The target was a phospholipid scramblase from Lampyrinae, possibly a single domain of it.

Target sequence: MAEEIPLPVIDFQPQNGCIAKHAGLDDFKTVDELRLYPQRSTDYKYLVTNKQNDNMYKVQIDSEASHCQPQRPYTIQLLDNSDAPIMKITHSIGCESCFCCALPQKVDMFTPPDTPVGSLEQEWNLLYPTFAVKNENKEIMLRIEGPCSRLTCCSDPDFKIITPDGEKEIGQISREHYLYSKITFAETLDAKTKALLLGSCLVVNLTYWNV

Starting binder: DDELALGENGYYYNYYNNPEFQYQHRFIKRLEELGFDVDELARMSPEEFRRYLLEHREYFPGDPSYEFILSQLQ

A model of the two together, with the target as the first chain:
């Protein structure tokens, strides 16, 4: 009988590869909320702040035109306030036809210089859009679950961050009116996991909210 | 105006008009209309559910949402 390693109920901490080799991520250690503010500037798509609205990062998105919308390839660059690269998120086309909406999404995340840190991979589920947040060893650290597809228009399209077994919600990806997108999680999560979750928030924002 | 709509209304509109949501929602509604137990079906593995859908194909003649869901189970 194969069993998953159980996680602590109160202070969840996923197994996360080699944390020390991602030194550019130290600023994540003390945050429990990050905010994405859309920008009208052509240089940056978003500013990322903490819950005190201190600027932490800037986001650039490089995308290529594709005949198969919305599954066009893109690269997301997360930069610090000095424009030094912190993390890169890559989405490639997973299909070769205009039926791209039928294929599960997969994005990979890296720290400089192209060091894998993890991935976000869509999983099949009848009732919920569901994504696995994986570390560089392909181990599932967390899942992200969207709103129930049984319901229309009656609920906010927020995404939950849950333990791999689905038993506990540890955070949320949501929209604060029309001002900013928000991701919340336990402050005690390690910095690498928080970085993966920020990358996941960017993907959710671009894929489902287009803001 | 469009900038205010891009806030709450824009993100709300974009999610619920996404083809992935539309096909999945229509398929769930179709299952309910036909009397299937959606909660029971939701507990099946992807492999079990694909087989189940193929065994019940005659209930979904020409149904685009059925074909979409079946394609996701490959």
């Amino acid at each position: 009988m194969a069993e998953e390693i159980p996680l602590p109920v109160i202070d969840f901490q996923p197994q996360n590869g080699c944390i020390a080799k991602h030194a550019g991520l130290d600023d994540f250690k003390t945050v429990d909320e990050l905010r994405l503010y859309p920008q009208r500037s052509t240089d940056y798509k978003y500013l990322v702040t903490n819950k005190q609205n201190d600027n932490m990062y800037k986001v650039q998105i490089d995308s290529e035109a594709s005949h198969c919308q919305p599954q066009r390839p893109y690269t997301i660059q997360l930069l610090d306030n000095s424009d030094a690269p912190i993390m890169k998120i890559t989405h490639s086309i997973g299909c070769e036809s205009c039926f791209c909406c039928a294929l599960p999404q997969k994005v990979d995340m890296f720290t400089p210089p192209d060091t894998p840190v993890g991935s976000l991979e869509q999983e099949w589920n009848l009732l919920y859009p569901t994504f696995a947040v994986k570390n560089e060893n392909k181990e599932i650290m967390l899942r992200i679950e969207g709103p129930c597809s049984r319901l229309t228009c009656c609920s906010d399209p927020d995404f939950k961050i849950i333990t791999p077994d689905g038993e506990k919600e540890i955070g949320q990806i949501s929209r604060e009116h029309y001002l900013y997108s928000k991701i919340t999680f336990a402050e005690t999560l390690d910095a690498k996991t928080k970085a993966l979750l920020l990358g996941s928030c960017l993907v959710v924002n671009l894929t489902y909210w287009n803001v | 105006d469009d900038e205010l709509a891009l806030g709450e209304n824009g993100y709300y509109y974009n999610y619920y008009n996404n083809p992935e949501f539309q096909y999945q929602h229509r398929f769930i509604k179709r299952l309910e209309e036909l009397g299937f137990d959606v909660d029971e079906l939701a507990r099946m593995s992807p492999e079990e559910f694909r087989r189940y859908l193929l065994e019940h194909r005659e209930y979904f003649p020409g149904d685009p949402s059925y074909e979409f869901i079946l394609s996701q189970l490959q």

All structures and binding effects described here were predicted by computation, not measured in a laboratory.

In round 1, grafting the substitutions F21L and L73Y onto the starting binder loosened its predicted grip, and both were dropped. Phe21, in the binder's second helix, had rested on target Ser149 and Thr152, whereas leucine lay against target Tyr208. Near the C-terminus, tyrosine met target Trp124 just as Leu73 had. The binder also shifted, and its Glu20 lost a hydrogen bond to target Tyr208.

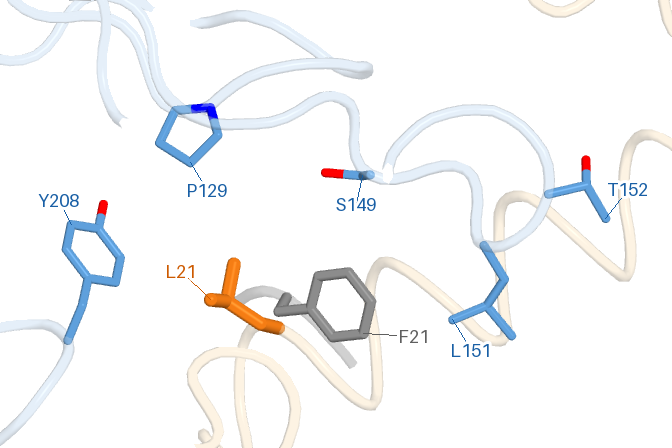
F21L near target Ser149, Thr152 and Tyr208, with the old side chain gray, the new one orange and target residues blue. In every panel, a dashed line is a polar contact in that particular model; the text goes by what most predictions agree on, which may be fewer bonds.

In round 2, Y15W and V38Y greatly weakened predicted binding and were discarded. Tyr15, in the binder's first helix, had nestled among target Pro147, Pro157, Phe159 and Tyr208, while Val38, in the third, touched target Arg150. Either larger side chain may have crowded its site, but the variant could not be placed reliably on the target, so no new contacts could be read.

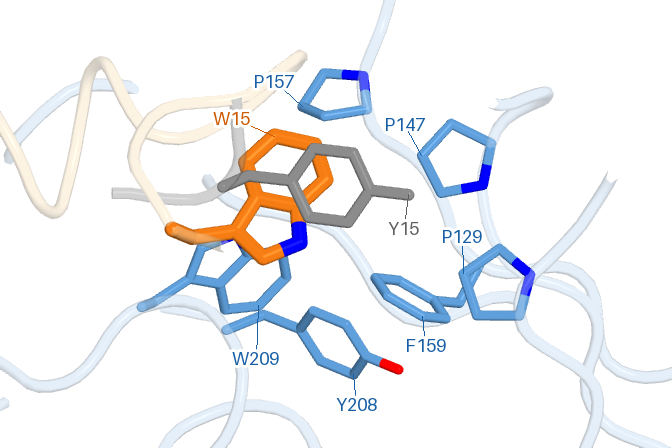
Y15W with target Pro147, Pro157, Phe159 and Tyr208.

On the prediction for round 3, N14E and E20H would make binding stronger, and this variant became the working design. Binder Glu14 stayed against target Trp209 without the asparagine's hydrogen bond to its backbone. Binder His20 traded the glutamate's hydrogen bonds to target Gln122 and Tyr208 for packing on target Pro70, Thr207 and Tyr208. Binder Tyr15 lost a backbone hydrogen bond but reached target Trp209, so broader packing may have outweighed the lost polar contacts.

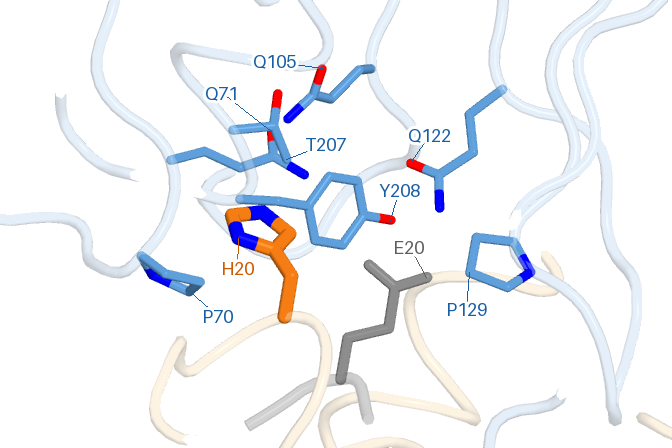
E20H with target Pro70, Gln122, Thr207 and Tyr208.

When F21Q and S71D were introduced in round 4, predicted binding declined, and neither was kept. Binder Gln21 hydrogen-bonded to target Ser149 and, like the earlier leucine, leaned on target Tyr208, suggesting that the phenyl ring suited this spot better. In the fifth helix, Ser71 had only grazed target Ala102 to Pro104, and aspartate merely brushed target Phe99 and Cys100, bringing a charge with no evident partner.

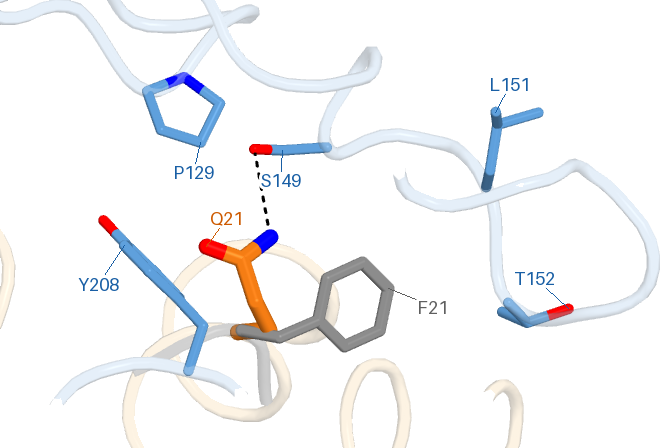
F21Q with target Ser149, Thr152 and Tyr208.

For the Y12F and N18R variant of round 5, binding probably deteriorated, so the working design stood. Without its hydroxyl, binder residue 12 lost a hydrogen bond to target Asp156 and came away from target Ser155 to Pro157, barely reaching target Tyr178. Arg18, in the loop after the binder's first helix, still lay on target Tyr208 but lacked the asparagine's hydrogen bonds to the backbone of target Thr207 and Tyr208. Either loss could have mattered.

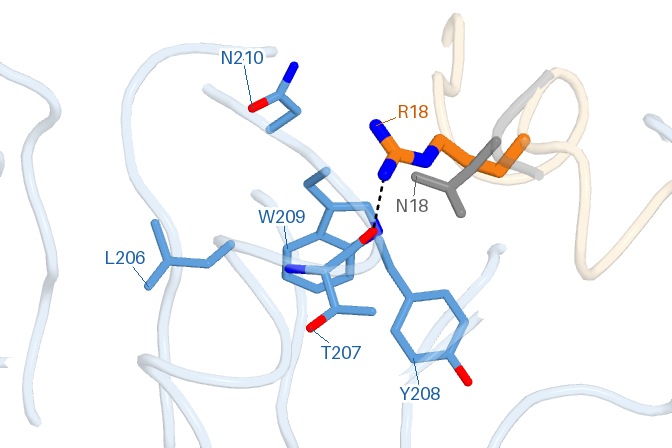
N18R with target Thr207, Tyr208 and Trp209.

Grafting L4K and G10P onto the working design in round 6 left its modelled grip about the same, and they were not adopted. Neither leucine nor lysine at binder position 4 touched the target consistently. Binder Pro10 reached target Tyr178, which glycine had not, while binder Tyr16 lost a hydrogen bond to target Ser155.

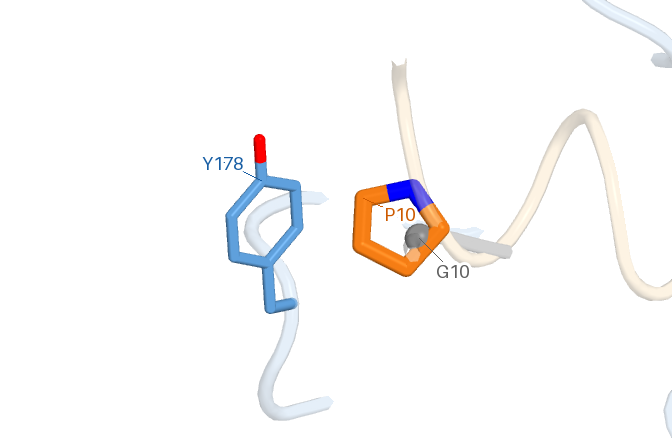
G10P beside target Tyr178.

In round 7, Y11N and Y16F, both in the first helix, weakened predicted binding and were set aside. Binder Tyr11 had spread across target Pro157, Arg175, Tyr178 and Trp209, but the small asparagine reached only Arg175. Binder Phe16 kept the packing on target Thr152 and Cys153 while giving up the hydrogen bonds to target Ser155. The cost plausibly came from lost aromatic surface, the missing hydroxyl or both.

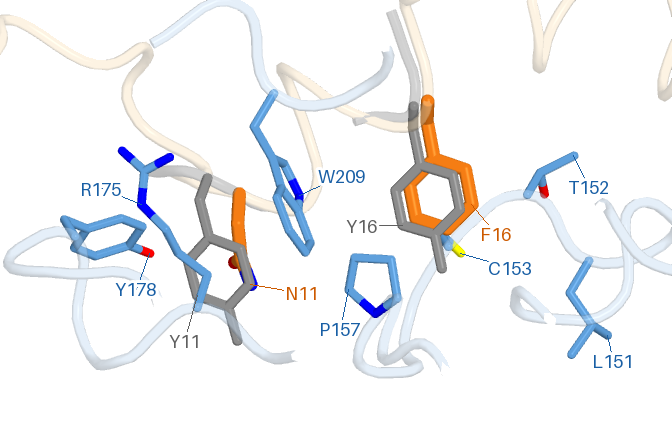
Y11N and Y16F with target Thr152, Cys153, Pro157, Arg175, Tyr178 and Trp209.

By the prediction for round 8, S71A and L73A would make binding stronger, and both joined the working design. Binder Ala71 settled onto target Ala102, which serine had only skimmed, and Ala73 still touched target Trp124. Alongside them, binder Gln72 gained a hydrogen bond to the backbone of target Leu103, and Gln74 met target Pro104. Small, helix-favoring side chains may have let the binder's C-terminal end sit closer to this largely nonpolar surface.

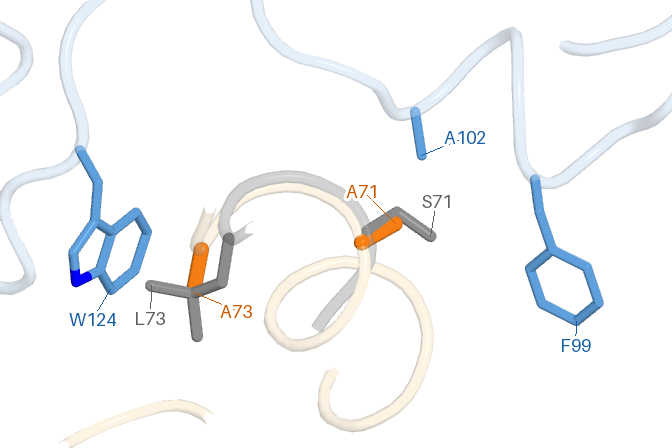
S71A and L73A with target Phe99, Ala102 and Trp124.

When Y12F and E14W entered the working design in round 9, computed binding declined, and they went no further. This time binder Phe12 stayed on target Ser155 and Asp156, as the tyrosine had, and added target Pro157. Binder Trp14 left target Trp209 for Val211, and binder Tyr11 lost its backbone hydrogen bond to target Trp209. The bulky indole may have disturbed that corner, though Y12F could not be cleared of a part.

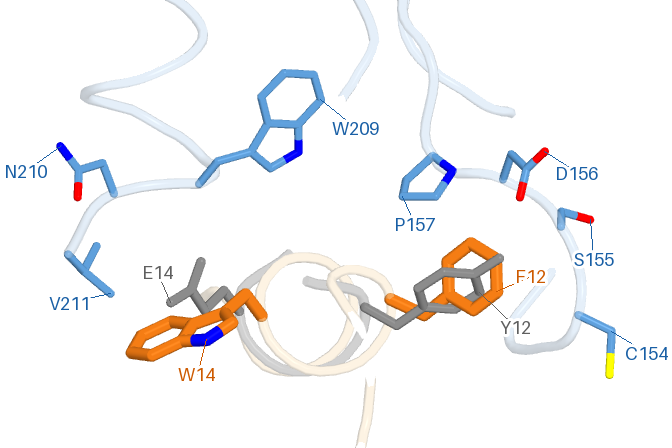
Y12F and E14W with target Ser155, Asp156, Pro157, Trp209 and Val211.

For the Q24E and F68A variant of round 10, binding probably deteriorated sharply, and it was discarded. Gln24, in the binder's second helix, had hydrogen-bonded to the backbone of target Asn125 and Leu126. Glutamate, which cannot donate to backbone carbonyls, turned to target Ser149 and Tyr208. In the fifth helix, alanine lost most of Phe68's packing on target Pro70 and Ala102, and the nearby contacts of binder Ala71 and Gln72 suffered too.

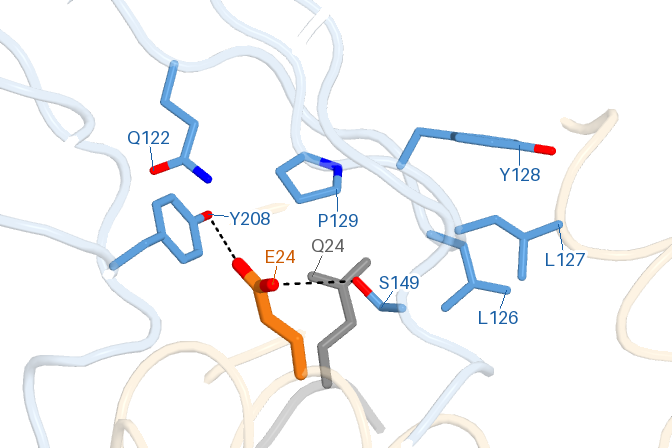
Q24E with target Leu126, Ser149 and Tyr208.

Grafting A5R and Q72F onto the working design in round 11 loosened its predicted grip, so neither was retained. Binder position 5 made no lasting contact in either form. Binder Gln72 had hydrogen-bonded to target Gln122 and the backbone of target Ala102 and Leu103, while phenylalanine could only lie against target Pro104, Gln122 and Trp124. The missing amide was the likelier cause.

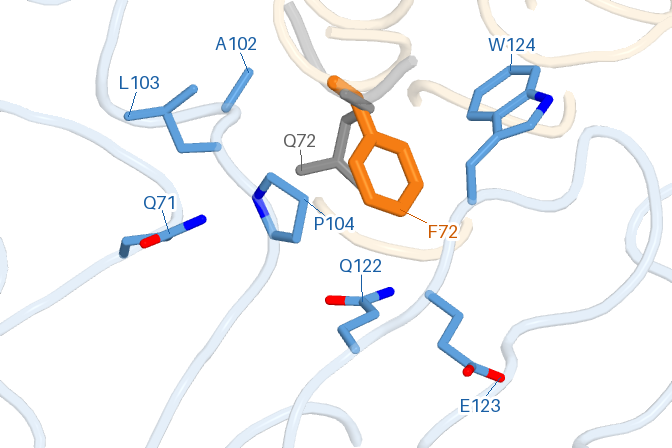
Q72F with target Ala102, Leu103, Pro104, Gln122 and Trp124.

In round 12, A42E and Q74L were predicted to weaken binding severely and were dropped. Ala42, in the binder's third helix, had fitted against target Leu126 and Leu127, but glutamate kept only Leu127. At the binder's C-terminus, leucine held target Leu103 and lost the glutamine's contact with target Pro104. A carboxylate beside leucines was a plausible liability, although it was not tested alone.

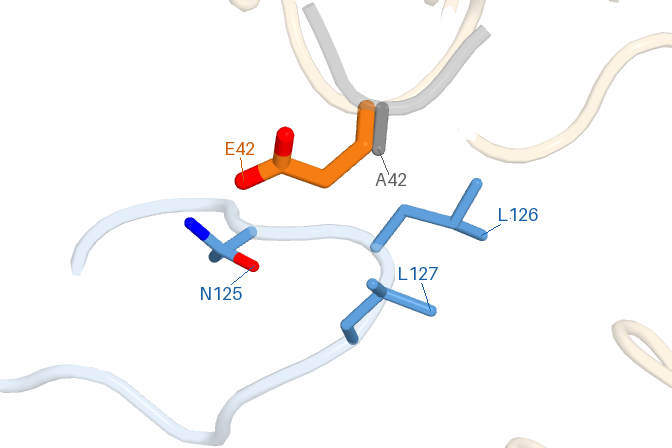
A42E with target Asn125, Leu126 and Leu127.

On the prediction for round 13, Q24R and E67V would make binding stronger, and both were carried into the working design. Binder Arg24, a hydrogen-bond donor like glutamine, preserved the bonds to the backbone of target Asn125 and Leu126 and the packing on target Ser149. In the fifth helix, Val67 lay against target Phe99, which glutamate had scarcely reached. That nonpolar match may have helped, but the two substitutions' shares were not separated.

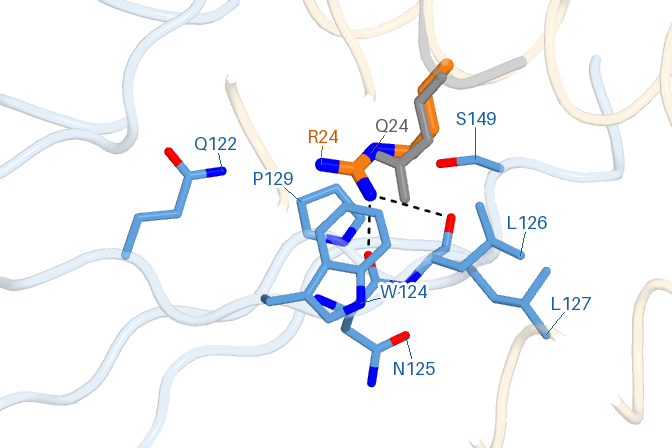
Q24R with target Asn125, Leu126 and Ser149.

When N18H and I28K were introduced in round 14, modelled binding declined, and the working design stayed as it was. Binder His18 kept the hydrogen bond to the backbone of target Thr207 but not that to Tyr208. Ile28, in the binder's second helix, had covered target Leu126, Leu127 and Ser149, whereas lysine touched only Leu127, perhaps because its charge suited the greasy patch poorly. The binder shifted, and its Tyr16 came away from target Thr152 and Ser155.

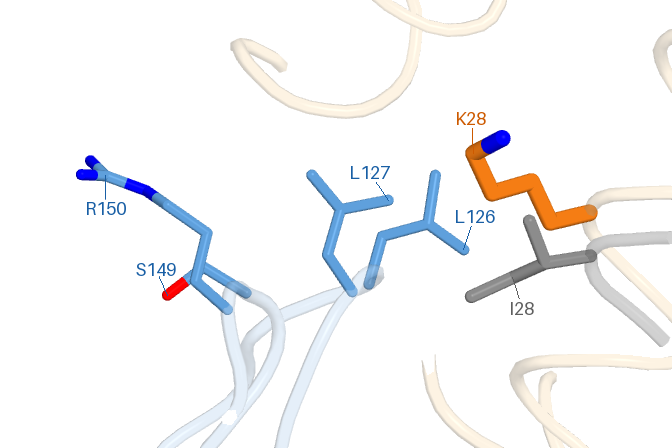
I28K with target Leu126, Leu127 and Ser149.

For the H25D and Q72W variant of round 15, binding probably deteriorated greatly, and it was not kept. Binder His25 had bonded to the backbone of target Ser149 and rested on target Thr152; aspartate still bonded to Ser149 but left Thr152. Binder Trp72 lay against target Ala102, Trp124 and Asn125 without the glutamine's hydrogen bonds. As in round 11, an aromatic ring seemed a poor exchange for that amide.

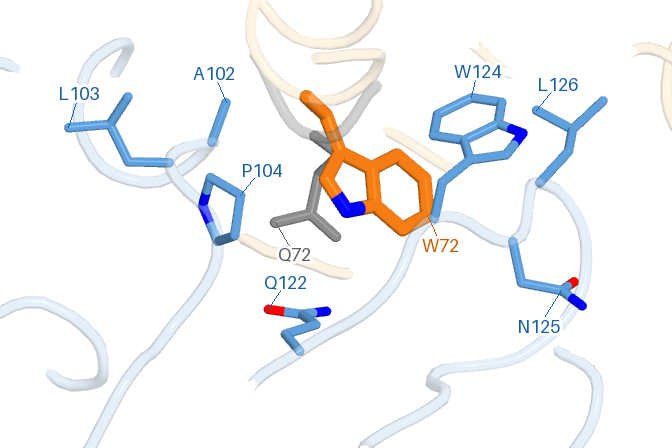
Q72W with target Ala102, Gln122, Trp124 and Asn125.

Grafting Y15W and R24L onto the working design in round 16 loosened its predicted grip drastically, and both were discarded. Binder Trp15 kept target Pro147, Pro157 and Trp209 but lost Phe159 and Tyr208, which, together with round 2, suggested a pocket better shaped for tyrosine. Binder Leu24 touched target Leu126 and Ser149, but its side chain could not replace the arginine's hydrogen bonds to the target backbone.

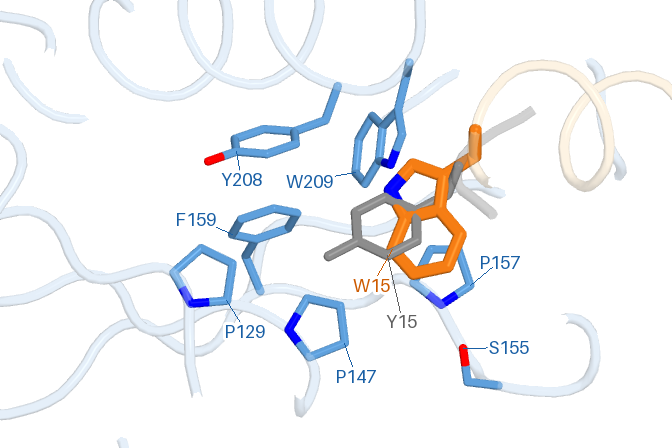
Y15W with target Pro147, Pro157, Phe159, Tyr208 and Trp209.

In round 17, E14M and R24E greatly weakened computed binding and were dropped. Binder Glu14 had by now formed a salt bridge with target Arg175, which methionine gave up while lying on target Trp209 and Val211. Binder Glu24 abandoned the backbone of target Asn125 and Leu126 for target Ser149 and Tyr208, just as in round 10. The repeat pointed to a need for a donor at position 24.

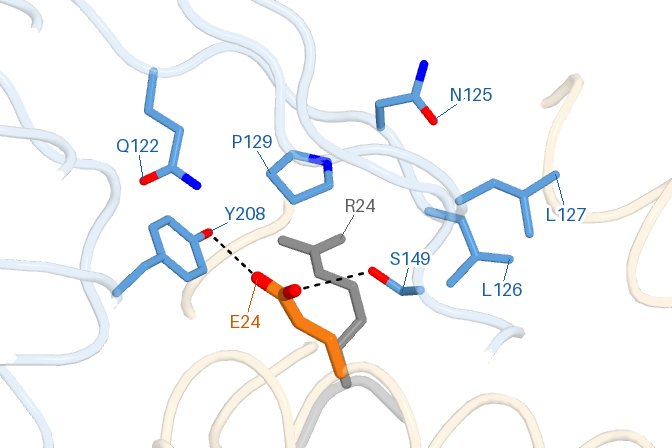
R24E with target Asn125, Leu126, Ser149 and Tyr208.

By the prediction for round 18, E3K and E14Q would make binding little different, and they were not adopted. Binder Glu3, paired with target Arg40 at the start, no longer had a stable partner, and lysine found none. Binder Gln14 stayed on target Trp209 without the salt bridge to target Arg175. That bridge therefore seemed dispensable, making R24E the likelier source of the previous round's drop.

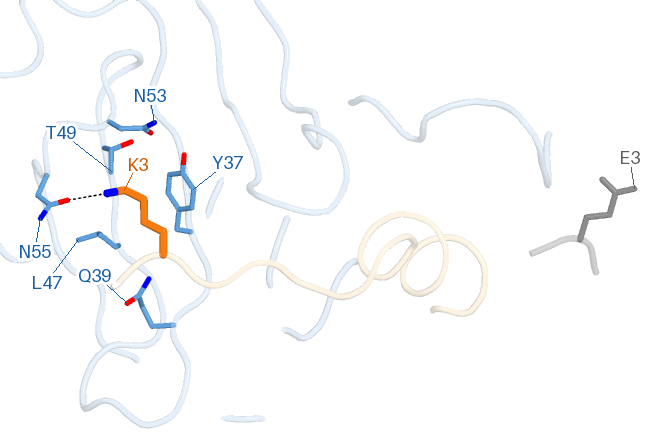
E3K, with the old binder laid onto the new pose, and target Tyr37, Gln39, Leu47 and Thr49.

The best design overall came from round 13 and carried N14E, E20H, Q24R, E67V, S71A and L73A. It was predicted to bind far better than the starting binder, with a confidently modelled interface.

Final sequence: DDELALGENGYYYEYYNNPHFQYRHRFIKRLEELGFDVDELARMSPEEFRRYLLEHREYFPGDPSYVFILAQAQ

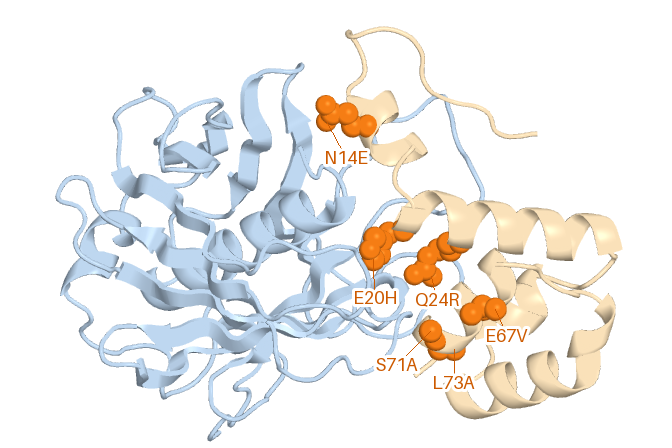
The final complex, with the target pale blue, the binder pale orange and side chains that differ from the start as orange spheres.

Although substitutions were always tested in pairs, the predictions favored a consistent pattern. In the binder's first helix, they favored tyrosines: Tyr15 among target Pro147, Pro157, Phe159, Tyr208 and Trp209, Tyr11 by target Arg175 and Tyr178, and Tyr12 and Tyr16 along target Ser155 to Pro157. Binder position 14 accepted glutamate or glutamine against target Trp209, and binder Asn18 and His20 suited target Thr207 and Tyr208.

In the second helix, they favored Phe21 and His25 over target Ser149 and Thr152, and a donor at 24, arginine or glutamine, for the backbone of target Asn125 and Leu126. Target Leu126 and Leu127 were best met by nonpolar binder Ile28 and Ala42. Binder Glu32 and Asp39 paired with target Arg150 but were never varied. Toward the C-terminus, the preference was for binder Val67 on target Phe99, Phe68 on target Ala102, and alanines flanking a hydrogen-bonding Gln72 near target Ala102, Gln122 and Trp124.

The predictions argued against tryptophan at binder position 15, glutamate or leucine at 24, aromatic rings at 72, and charges at 28, 42 or 71. Changes in the N-terminal loop offered no evident gain.